Redesigning a nanobody against a DUF4326 domain-containing protein

A lone histidine, set on a strand among nonpolar and charged side chains, was the most distinctive residue of this binding site. It belonged to a DUF4326 domain-containing protein, and the sequence used may represent just one domain of that target.

The target sequence was: MMKVLIMYHPDFASKGKFVRKLTRIFSESSEYEILYFEDHQDLIHNHFASDLILKLDHDTLADPFKIDLTHAIIFDSALKPVFTTVYETLSSQIPVRYIKDKITFVSNKDRGEHFDVYCGRGTLWGNPYAIGVDGDRDEVIRKFKYDFDRNFLKGGEDFKEKLKAHRGKILGCHCKPYPCHGDVLARFLNELDDGE

The starting nanobody was: QVQLVESGGGVVQAGGSLRLSCAASGSIDNIERYAWYRQAPGNVRRLVAAILTRNGNTNYEDSVRGRFTISRDNAENTVSLQMNSLKPEDTAIYYCNVIRISRDTDGFSVSWGQGTQVTVSS

The two are predicted to dock like this:
Amino acid sequence: MMKVLIMYHPDFASKGKFVRKLTRIFSESSEYEILYFEDHQDLIHNHFASDLILKLDHDTLADPFKIDLTHAIIFDSALKPVFTTVYETLSSQIPVRYIKDKITFVSNKDRGEHFDVYCGRGTLWGNPYAIGVDGDRDEVIRKFKYDFDRNFLKGGEDFKEKLKAHRGKILGCHCKPYPCHGDVLARFLNELDDGE
Amino acid sequence: QVQLVESGGGVVQAGGSLRLSCAASGSIDNIERYAWYRQAPGNVRRLVAAILTRNGNTNYEDSVRGRFTISRDNAENTVSLQMNSLKPEDTAIYYCNVIRISRDTDGFSVSWGQGTQVTVSS
């Protein structure tokens, strides 16, 4: 029986890539148990039957040999990896499939943080709804998301097509650590399969 | 498709030694780990010892550490388990196991031998 640890970056949201990679990885096996610590995007629960999955306590990984962990699959950010130490530890004892993904992030320009694409007011990517005028922070983000989902933003369907060119980049905003419309943009990009 | 053939099991007195051997054939160029498992009567199959092909790192169950030694013969594609200072508690069916990762699909697979009986009498 294979016991397979699956870990993925909290912002990894690509169901398509997750399913594609796992279908290939499990193509030669029918008897396995899935182990995990976190399932931030419900990717594990939505893909595997509930009797095949087991949540681990974070203390459990002290000795992979004692729990008979046979394999690990790690989906990590290409740009801002968070599992490099875990990968090094696990790969010293078991086979590990380390899968990079072009995860898009949002940074705060006002804090001097690096960004590749500015998404504030006055750009194609800006939120046309203003806090205090069109609602509070949550309301303006909801309005932006409503328009985004329905192709009501400037450029119509072309908005999303142009946005896809920025997958795996850092979007610059003025808001982090508070939520903003940049999160709607990044989420859309992170749900795409990067084809790699 | 890896074929695994174990040998070397038998009956031995407590304190004695046995050497198990496992010959691997077929798609052996992608084997990532060799291991020995054992299953005592009425119990689940448990990992005893493992060796990674990439770097030769070995790991052992606590109850056998210092008594059992897993080794690999690169030339013959065999893995062995030298079992010294045997105890009645070591009585089990011992299984050879390999883990493969396919280069084409990244597919994981596990293969098992038929098992070889080890009986340690008091």
């Amino acid at each position: 029986m294979m016991k397979v640890l699956i870990m993925y970056h909290p912002d990894f949201a690509s169901k398509g890539k997750f399913v594609r990679k796992l279908t290939r990885i499990f193509s030669e096996s029918s008897e396995y148990e899935i182990l995990y610590f976190e399932d931030h995007q419900d990717l594990i629960h939505n893909h595997f039957a509930s009797d095949l999955i087991l949540k681990l306590d974070h203390d459990t990984l002290a000795d992979p040999f004692k729990i008979d962990l046979t394999h690990a699959i790690i989906f990590d950010s290409a740009l801002k990896p968070v599992f490099t130490t875990v990968y090094e530890t696990l790969s010293s004892q078991i086979p590990v499939r380390y899968i990079k993904d072009k995860i898009t992030f949002v940074s705060n320009k006002d804090r001097g943080e690096h960004f590749d694409v500015y998404c504030g007011r006055g750009t194609l990517w800006g939120n046309p709804y203003a806090i205090g005028v069109d609602g509070d922070r949550d309301e303006v983000i909801r309005k932006f998301k409503y328009d985004f989902d329905r192709n009501f933003l400037k450029g119509g369907e072309d908005f999303k097509e142009k946005l896809k060119a920025h997958r795996g980049k850092i979007l610059g905003c003025h808001c982090k650590p508070y939520p903003c419309h940049g999160d709607v943009l990044a989420r859309f990009l992170n749900e795409l399969d990067d084809g790699e | 498709q890896v074929q695994l053939v174990e040998s070397g099991g038998g009956v031995v007195q407590a304190g004695g030694s046995l050497r198990l051997s496992c010959a691997a054939s077929g798609s052996i160029d992608n084997i990532e780990r060799y291991a020995w498992y054992r299953q005592a009567p009425g119990n689940v199959r448990r990992l005893v010892a493992a060796i990674l092909t990439r770097n030769g790192n070995t790991n052992y169950e606590d109850s056998v550490r210092g008594r059992f030694t897993i080794s690999r013969d690169n030339a013959e594609n065999t893995v062995s388990l030298q079992m010294n200072s045997l105890k009645p508690e070591d009585t089990a069916i011992y299984y050879c196991n390999v883990i493969r990762i396919s280069r084409d699909t990244d597919g994981f697979s596990v293969s098992w031998g038929q098992g070889t009986q080890v009986t340690v009498s008091s």

Every structure and every effect on binding here was a computed estimate, plausible perhaps, but never measured. Residues were numbered sequentially along each chain, without an antibody numbering scheme.

In the starting model, the binder's third recognition loop, CDR3, laid Phe108 against target Met2, Ile25, His71, Ile73 and Arg97. Two salt bridges accompanied it, from binder Arg100 to target Glu28 and from binder Asp106 to target Arg97. Leu52 in CDR2 met target Ser92 and Gln93, while the framework reached target Phe65, Lys66 and Asp68. Each mutant was compared with the baseline, meaning the best design up to that point, and all substitutions were in the binder.

1. Changing threonine 105 to phenylalanine and phenylalanine 108 to tyrosine was predicted to destabilize the complex severely. Thr105 had only grazed the target around Arg24 and Glu28, whereas Phe108 had occupied a largely nonpolar patch and shared a backbone hydrogen bond with target Ile25. The mutant could not be placed reliably. Burying a hydroxyl at 108 may have been costly, or the new ring at 105 may have crowded the loop. Neither substitution was kept.

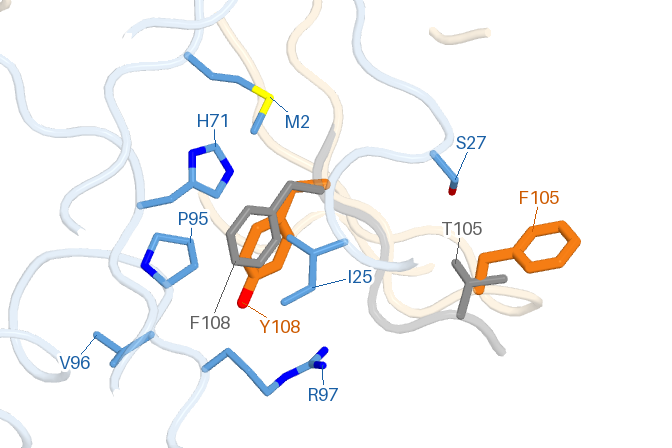
Threonine 105 to phenylalanine and phenylalanine 108 to tyrosine, with old side chains in gray, new ones in orange, and target residues including Met2, Ile25, His71 and Arg97 in blue. These views use one predicted model apiece and draw its polar contacts as dashes; the text goes by what most predictions agree on, which may be fewer bonds.

2. Glycine 107 to leucine, together with serine 109 to alanine, gave weaker predicted binding. Both CDR3 positions had made only glancing contacts. Leu107 now rested on target Glu28, which Ala109 merely brushed, but the binder's Arg100 lost its salt bridge to that glutamate and Ile99 lost its packing on target His71. New contacts, including a salt bridge from Asp106 to target Lys21, apparently did not compensate. The starting design remained the baseline.

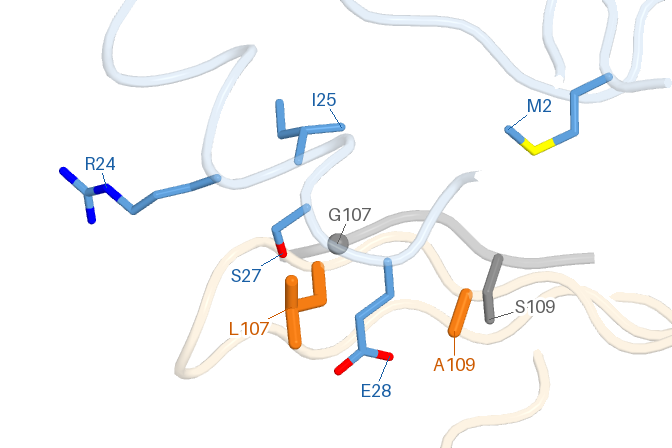
Glycine 107 to leucine and serine 109 to alanine, beside target Met2, Arg24, Ile25 and Glu28.

3. Arginine 100 to tyrosine left predicted binding about the same. The salt bridge to target Glu28 disappeared and the tyrosine found no lasting partner, while binder Thr105 settled against Glu28. That suggested the bridge was dispensable, as exposed charge pairs often are when water competes for both partners. Arg100 stayed in the baseline.

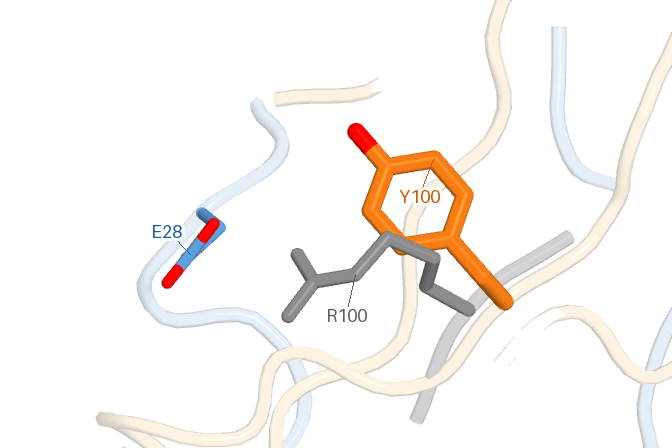
Arginine 100 to tyrosine, shown with target Glu28.

4. With glutamate 32 to methionine and aspartate 106 to arginine, predicted binding was far weaker. Glu32 in CDR1 had leaned on target Pro95, and Asp106 had paired with target Arg97. No dependable arrangement emerged for the mutant, which was dropped. Facing one arginine with another was a likely source of repulsion, although the methionine could also have contributed.

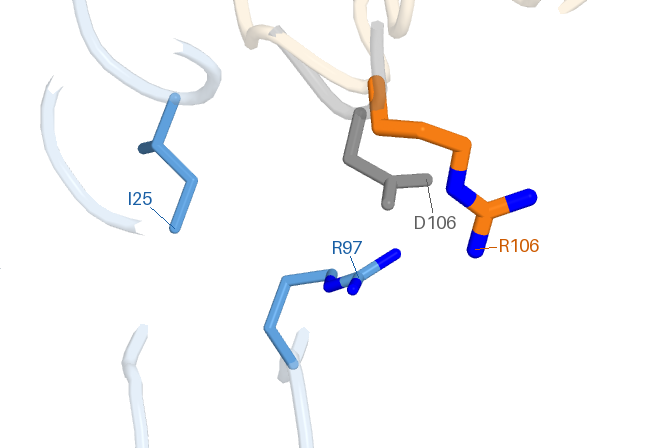
Aspartate 106 to arginine, near target Ile25 and Arg97.

5. The pairing of asparagine 55 to serine with glycine 107 to alanine was predicted to stabilize the complex. Position 55 in CDR2 had no persistent target contact before or after. Ala107 added a methyl group against target Glu28, though binder Arg54 lost its hydrogen bond to the backbone of target Ser91. Alanine may have filled a small gap or steadied the loop, but neither substitution was tested alone. Both entered the baseline.

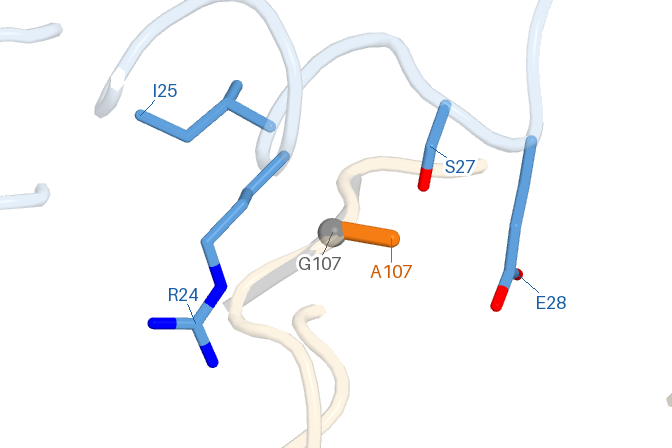
Glycine 107 to alanine, with target Arg24, Ile25, Ser27 and Glu28.

6. Threonine 105 to phenylalanine, this time with alanine 107 to phenylalanine, weakened predicted binding greatly. Thr105 had skimmed target Arg24 and Glu28, and Ala107 had sat against Glu28. The mutant had no trustworthy bound structure and was discarded. Two aromatic rings were perhaps too much bulk for this charged edge of the site.

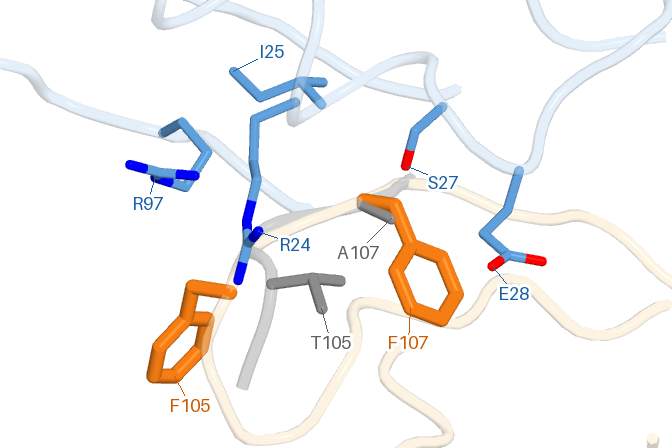
Threonine 105 and alanine 107 each to phenylalanine, near target Arg24, Ile25, Glu28 and Arg97.

7. Alanine 107 to tryptophan, on its own, was predicted to destabilize the complex greatly. The indole retained the contact with target Glu28 and also reached Ile25, so the contacts alone did not explain the loss. One reading, consistent with the leucine and phenylalanine mutants, was that this position accommodated only a small residue. Alanine was retained.

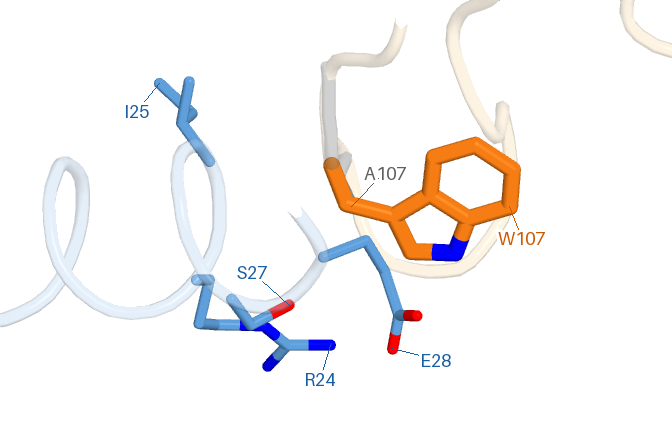
Alanine 107 to tryptophan, beside target Arg24, Ile25, Ser27 and Glu28.

8. For isoleucine 101 to phenylalanine, predicted binding was weaker. This CDR3 isoleucine had lain across target His71 and Pro95. The ring went to target Arg97 instead, and binder Phe108 lost a contact it had by then made with target Val4. A compact, branched side chain presumably fitted the histidine and proline better than a long, flat one. The baseline did not change.

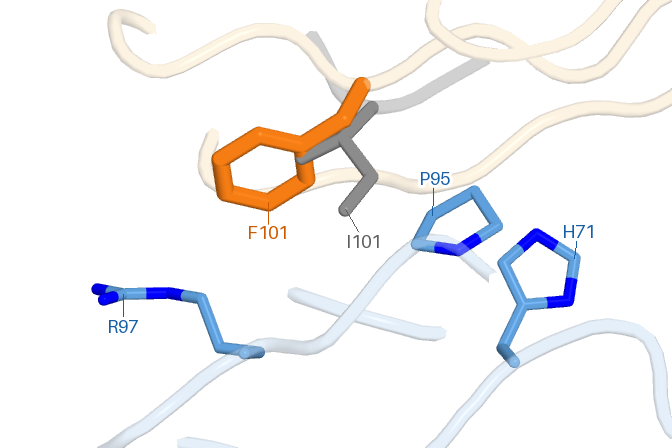
Isoleucine 101 to phenylalanine, among target His71, Pro95 and Arg97.

9. Combining alanine 107 to tryptophan with valine 110 to aspartate made predicted binding much weaker. The original residues had touched target Glu28 and Met2, respectively, and the mutant's placement was too uncertain to interpret. A carboxylate would be a poor partner for methionine, but tryptophan had already been very damaging alone, so the aspartate's share was unknown. The pair was set aside.

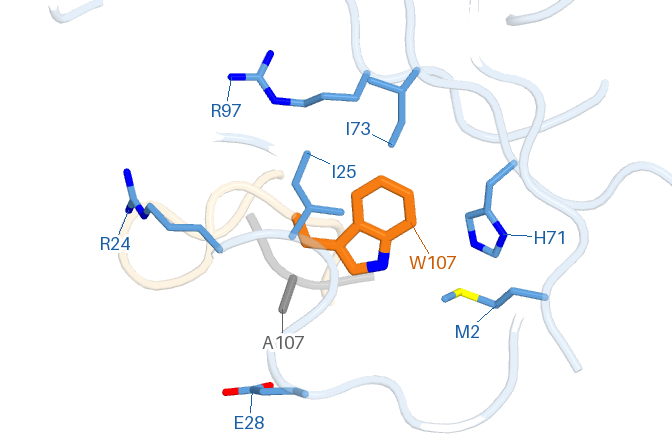
Alanine 107 to tryptophan, with target residues including Met2, Ile25, Glu28 and His71.

10. Leucine 52 to phenylalanine plus aspartate 106 to leucine was predicted to destabilize the complex sharply. In the baseline, Leu52 had nestled against target Ser92, Gln93 and Ile94, and Asp106 had held target Arg97. The mutant yielded no convincing complex and was not carried forward. Leucine could not form that salt bridge, which offered one explanation, and crowding by the ring in CDR2 offered another.

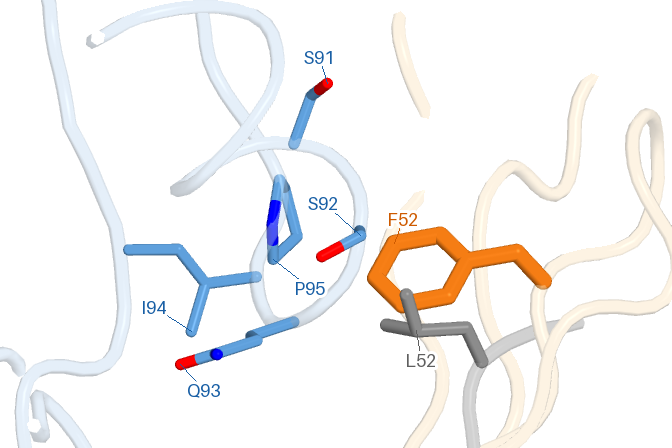
Leucine 52 to phenylalanine, alongside the target stretch from Ser91 to Pro95.

11. Serine 109 to glycine gave stronger predicted binding. Serine had lightly touched target Met2, Glu28, Ser29 and His71, and glycine only brushed Met2 and His71. The new interaction appeared further along CDR3, where Thr105 formed a hydrogen bond to target Glu28. Glycine permits backbone angles that serine and alanine disfavor, which may have let the loop settle. This mutant became the baseline.

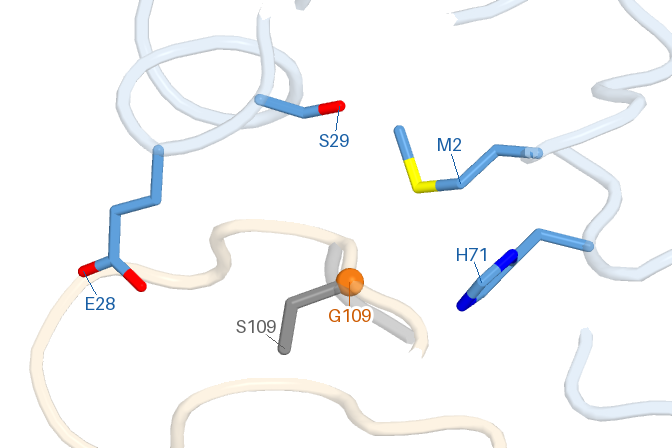
Serine 109 to glycine, near target Met2, Glu28, Ser29 and His71.

12. Changing isoleucine 101 to asparagine left predicted binding far weaker. Packing on target His71 and Pro95 gave way to a hydrogen bond with target Arg97. The binder gained polar contacts to target Glu28 and Ser29, but its Arg100 lost a backbone hydrogen bond to His71. Like phenylalanine, asparagine had left the histidine and proline, and extra polar bonds seemed a poor replacement. Ile101 stayed.

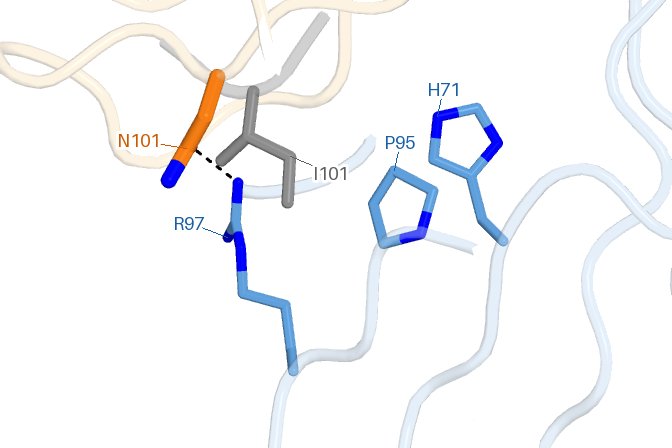
Isoleucine 101 to asparagine, with target His71, Pro95 and Arg97.

13. Leucine 52 to tyrosine was predicted to destabilize the complex. Where leucine had covered target Ser92, Gln93 and Ile94, tyrosine held only Gln93. Binder Asn59 also lost target Gln93, and Ile101 lost target His71, despite gains elsewhere such as Ala50 on target Phe65. The larger ring probably fitted this helix end poorly and shifted the binder. Leucine was kept.

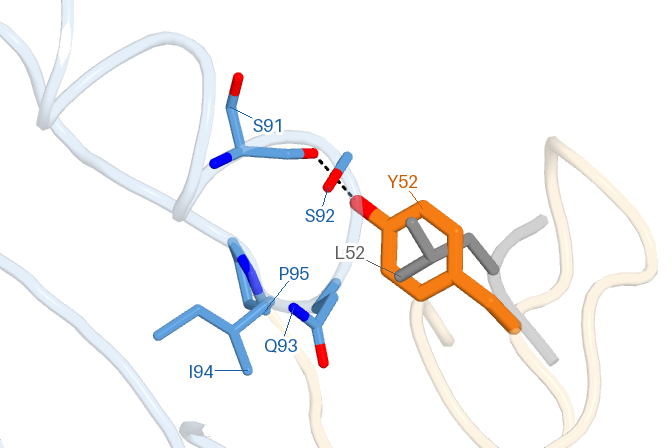
Leucine 52 to tyrosine, beside target Ser91 through Pro95.

14. With isoleucine 99 to alanine, predicted binding was stronger. This CDR3 isoleucine had contacted target Thr70, His71 and Pro95, whereas alanine reached only Pro95, and nothing was gained elsewhere. The contacts did not account for the improvement, though trimming the side chain may have relieved crowding. The substitution joined the baseline.

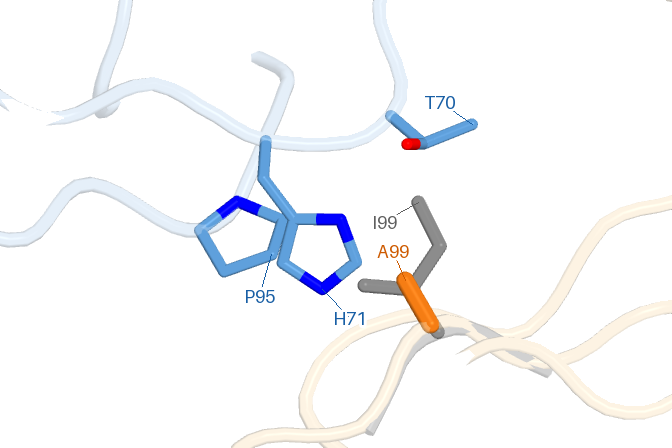
Isoleucine 99 to alanine, near target Thr70, His71 and Pro95.

15. Asparagine 59 to histidine made no appreciable difference to predicted binding. Both side chains at this CDR2 position lay against target Phe65 and Gln93. Histidine added a hydrogen bond to the backbone of target Ser92, and binder Val110 picked up target Met1. The new bond may only have repaid the cost of displacing water, and the baseline stood.

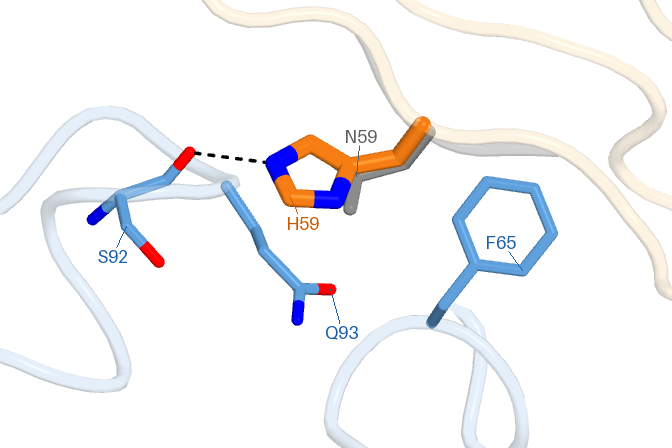
Asparagine 59 to histidine, with target Phe65, Ser92 and Gln93.

The best design overall was mutant 14, which carried asparagine 55 to serine, isoleucine 99 to alanine, glycine 107 to alanine and serine 109 to glycine. Its predicted binding was far stronger than that of the starting nanobody, and its interface was modelled with confidence.

Its sequence was: QVQLVESGGGVVQAGGSLRLSCAASGSIDNIERYAWYRQAPGNVRRLVAAILTRSGNTNYEDSVRGRFTISRDNAENTVSLQMNSLKPEDTAIYYCNVARISRDTDAFGVSWGQGTQVTVSS

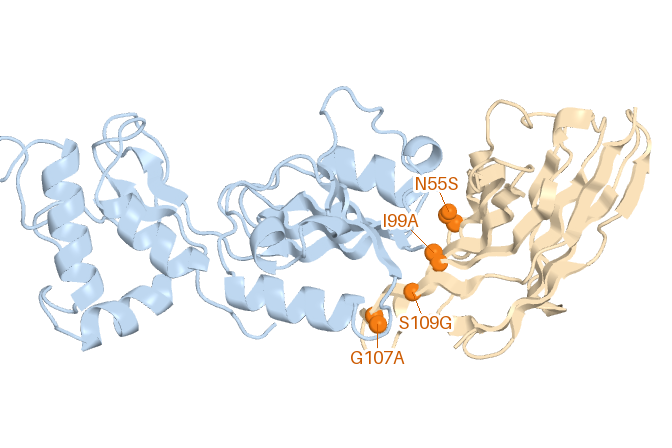
The whole final complex, with the target in pale blue, the binder in pale orange and the side chains that differ from the start as orange spheres.

So what did this target want from a binder? The predictions favored a nonpolar center, with binder Phe108 against target Met2, Val4, Ile25 and His71, the branched Ile101 across target His71 and Pro95, and Val110 on target Met2. They preferred leucine to tyrosine at binder position 52, against target Ser92 to Ile94. An acidic residue at 106 facing target Arg97 also seemed favored, although positions 106, 108 and 110 were changed only in double mutants. The framework contacts, Tyr37 with target Asp68 and Leu47 with target Phe65, persisted but went untested.

Around that center, the predictions favored small binder residues: alanine at 99 and 107, and glycine at 109. They argued against bulk at 107, against an aromatic or polar replacement at 101 and, less certainly, against a ring at 105 or loss of the negative charge at 106. On this surface, giving CDR3 room to fit appeared to matter more than adding contacts.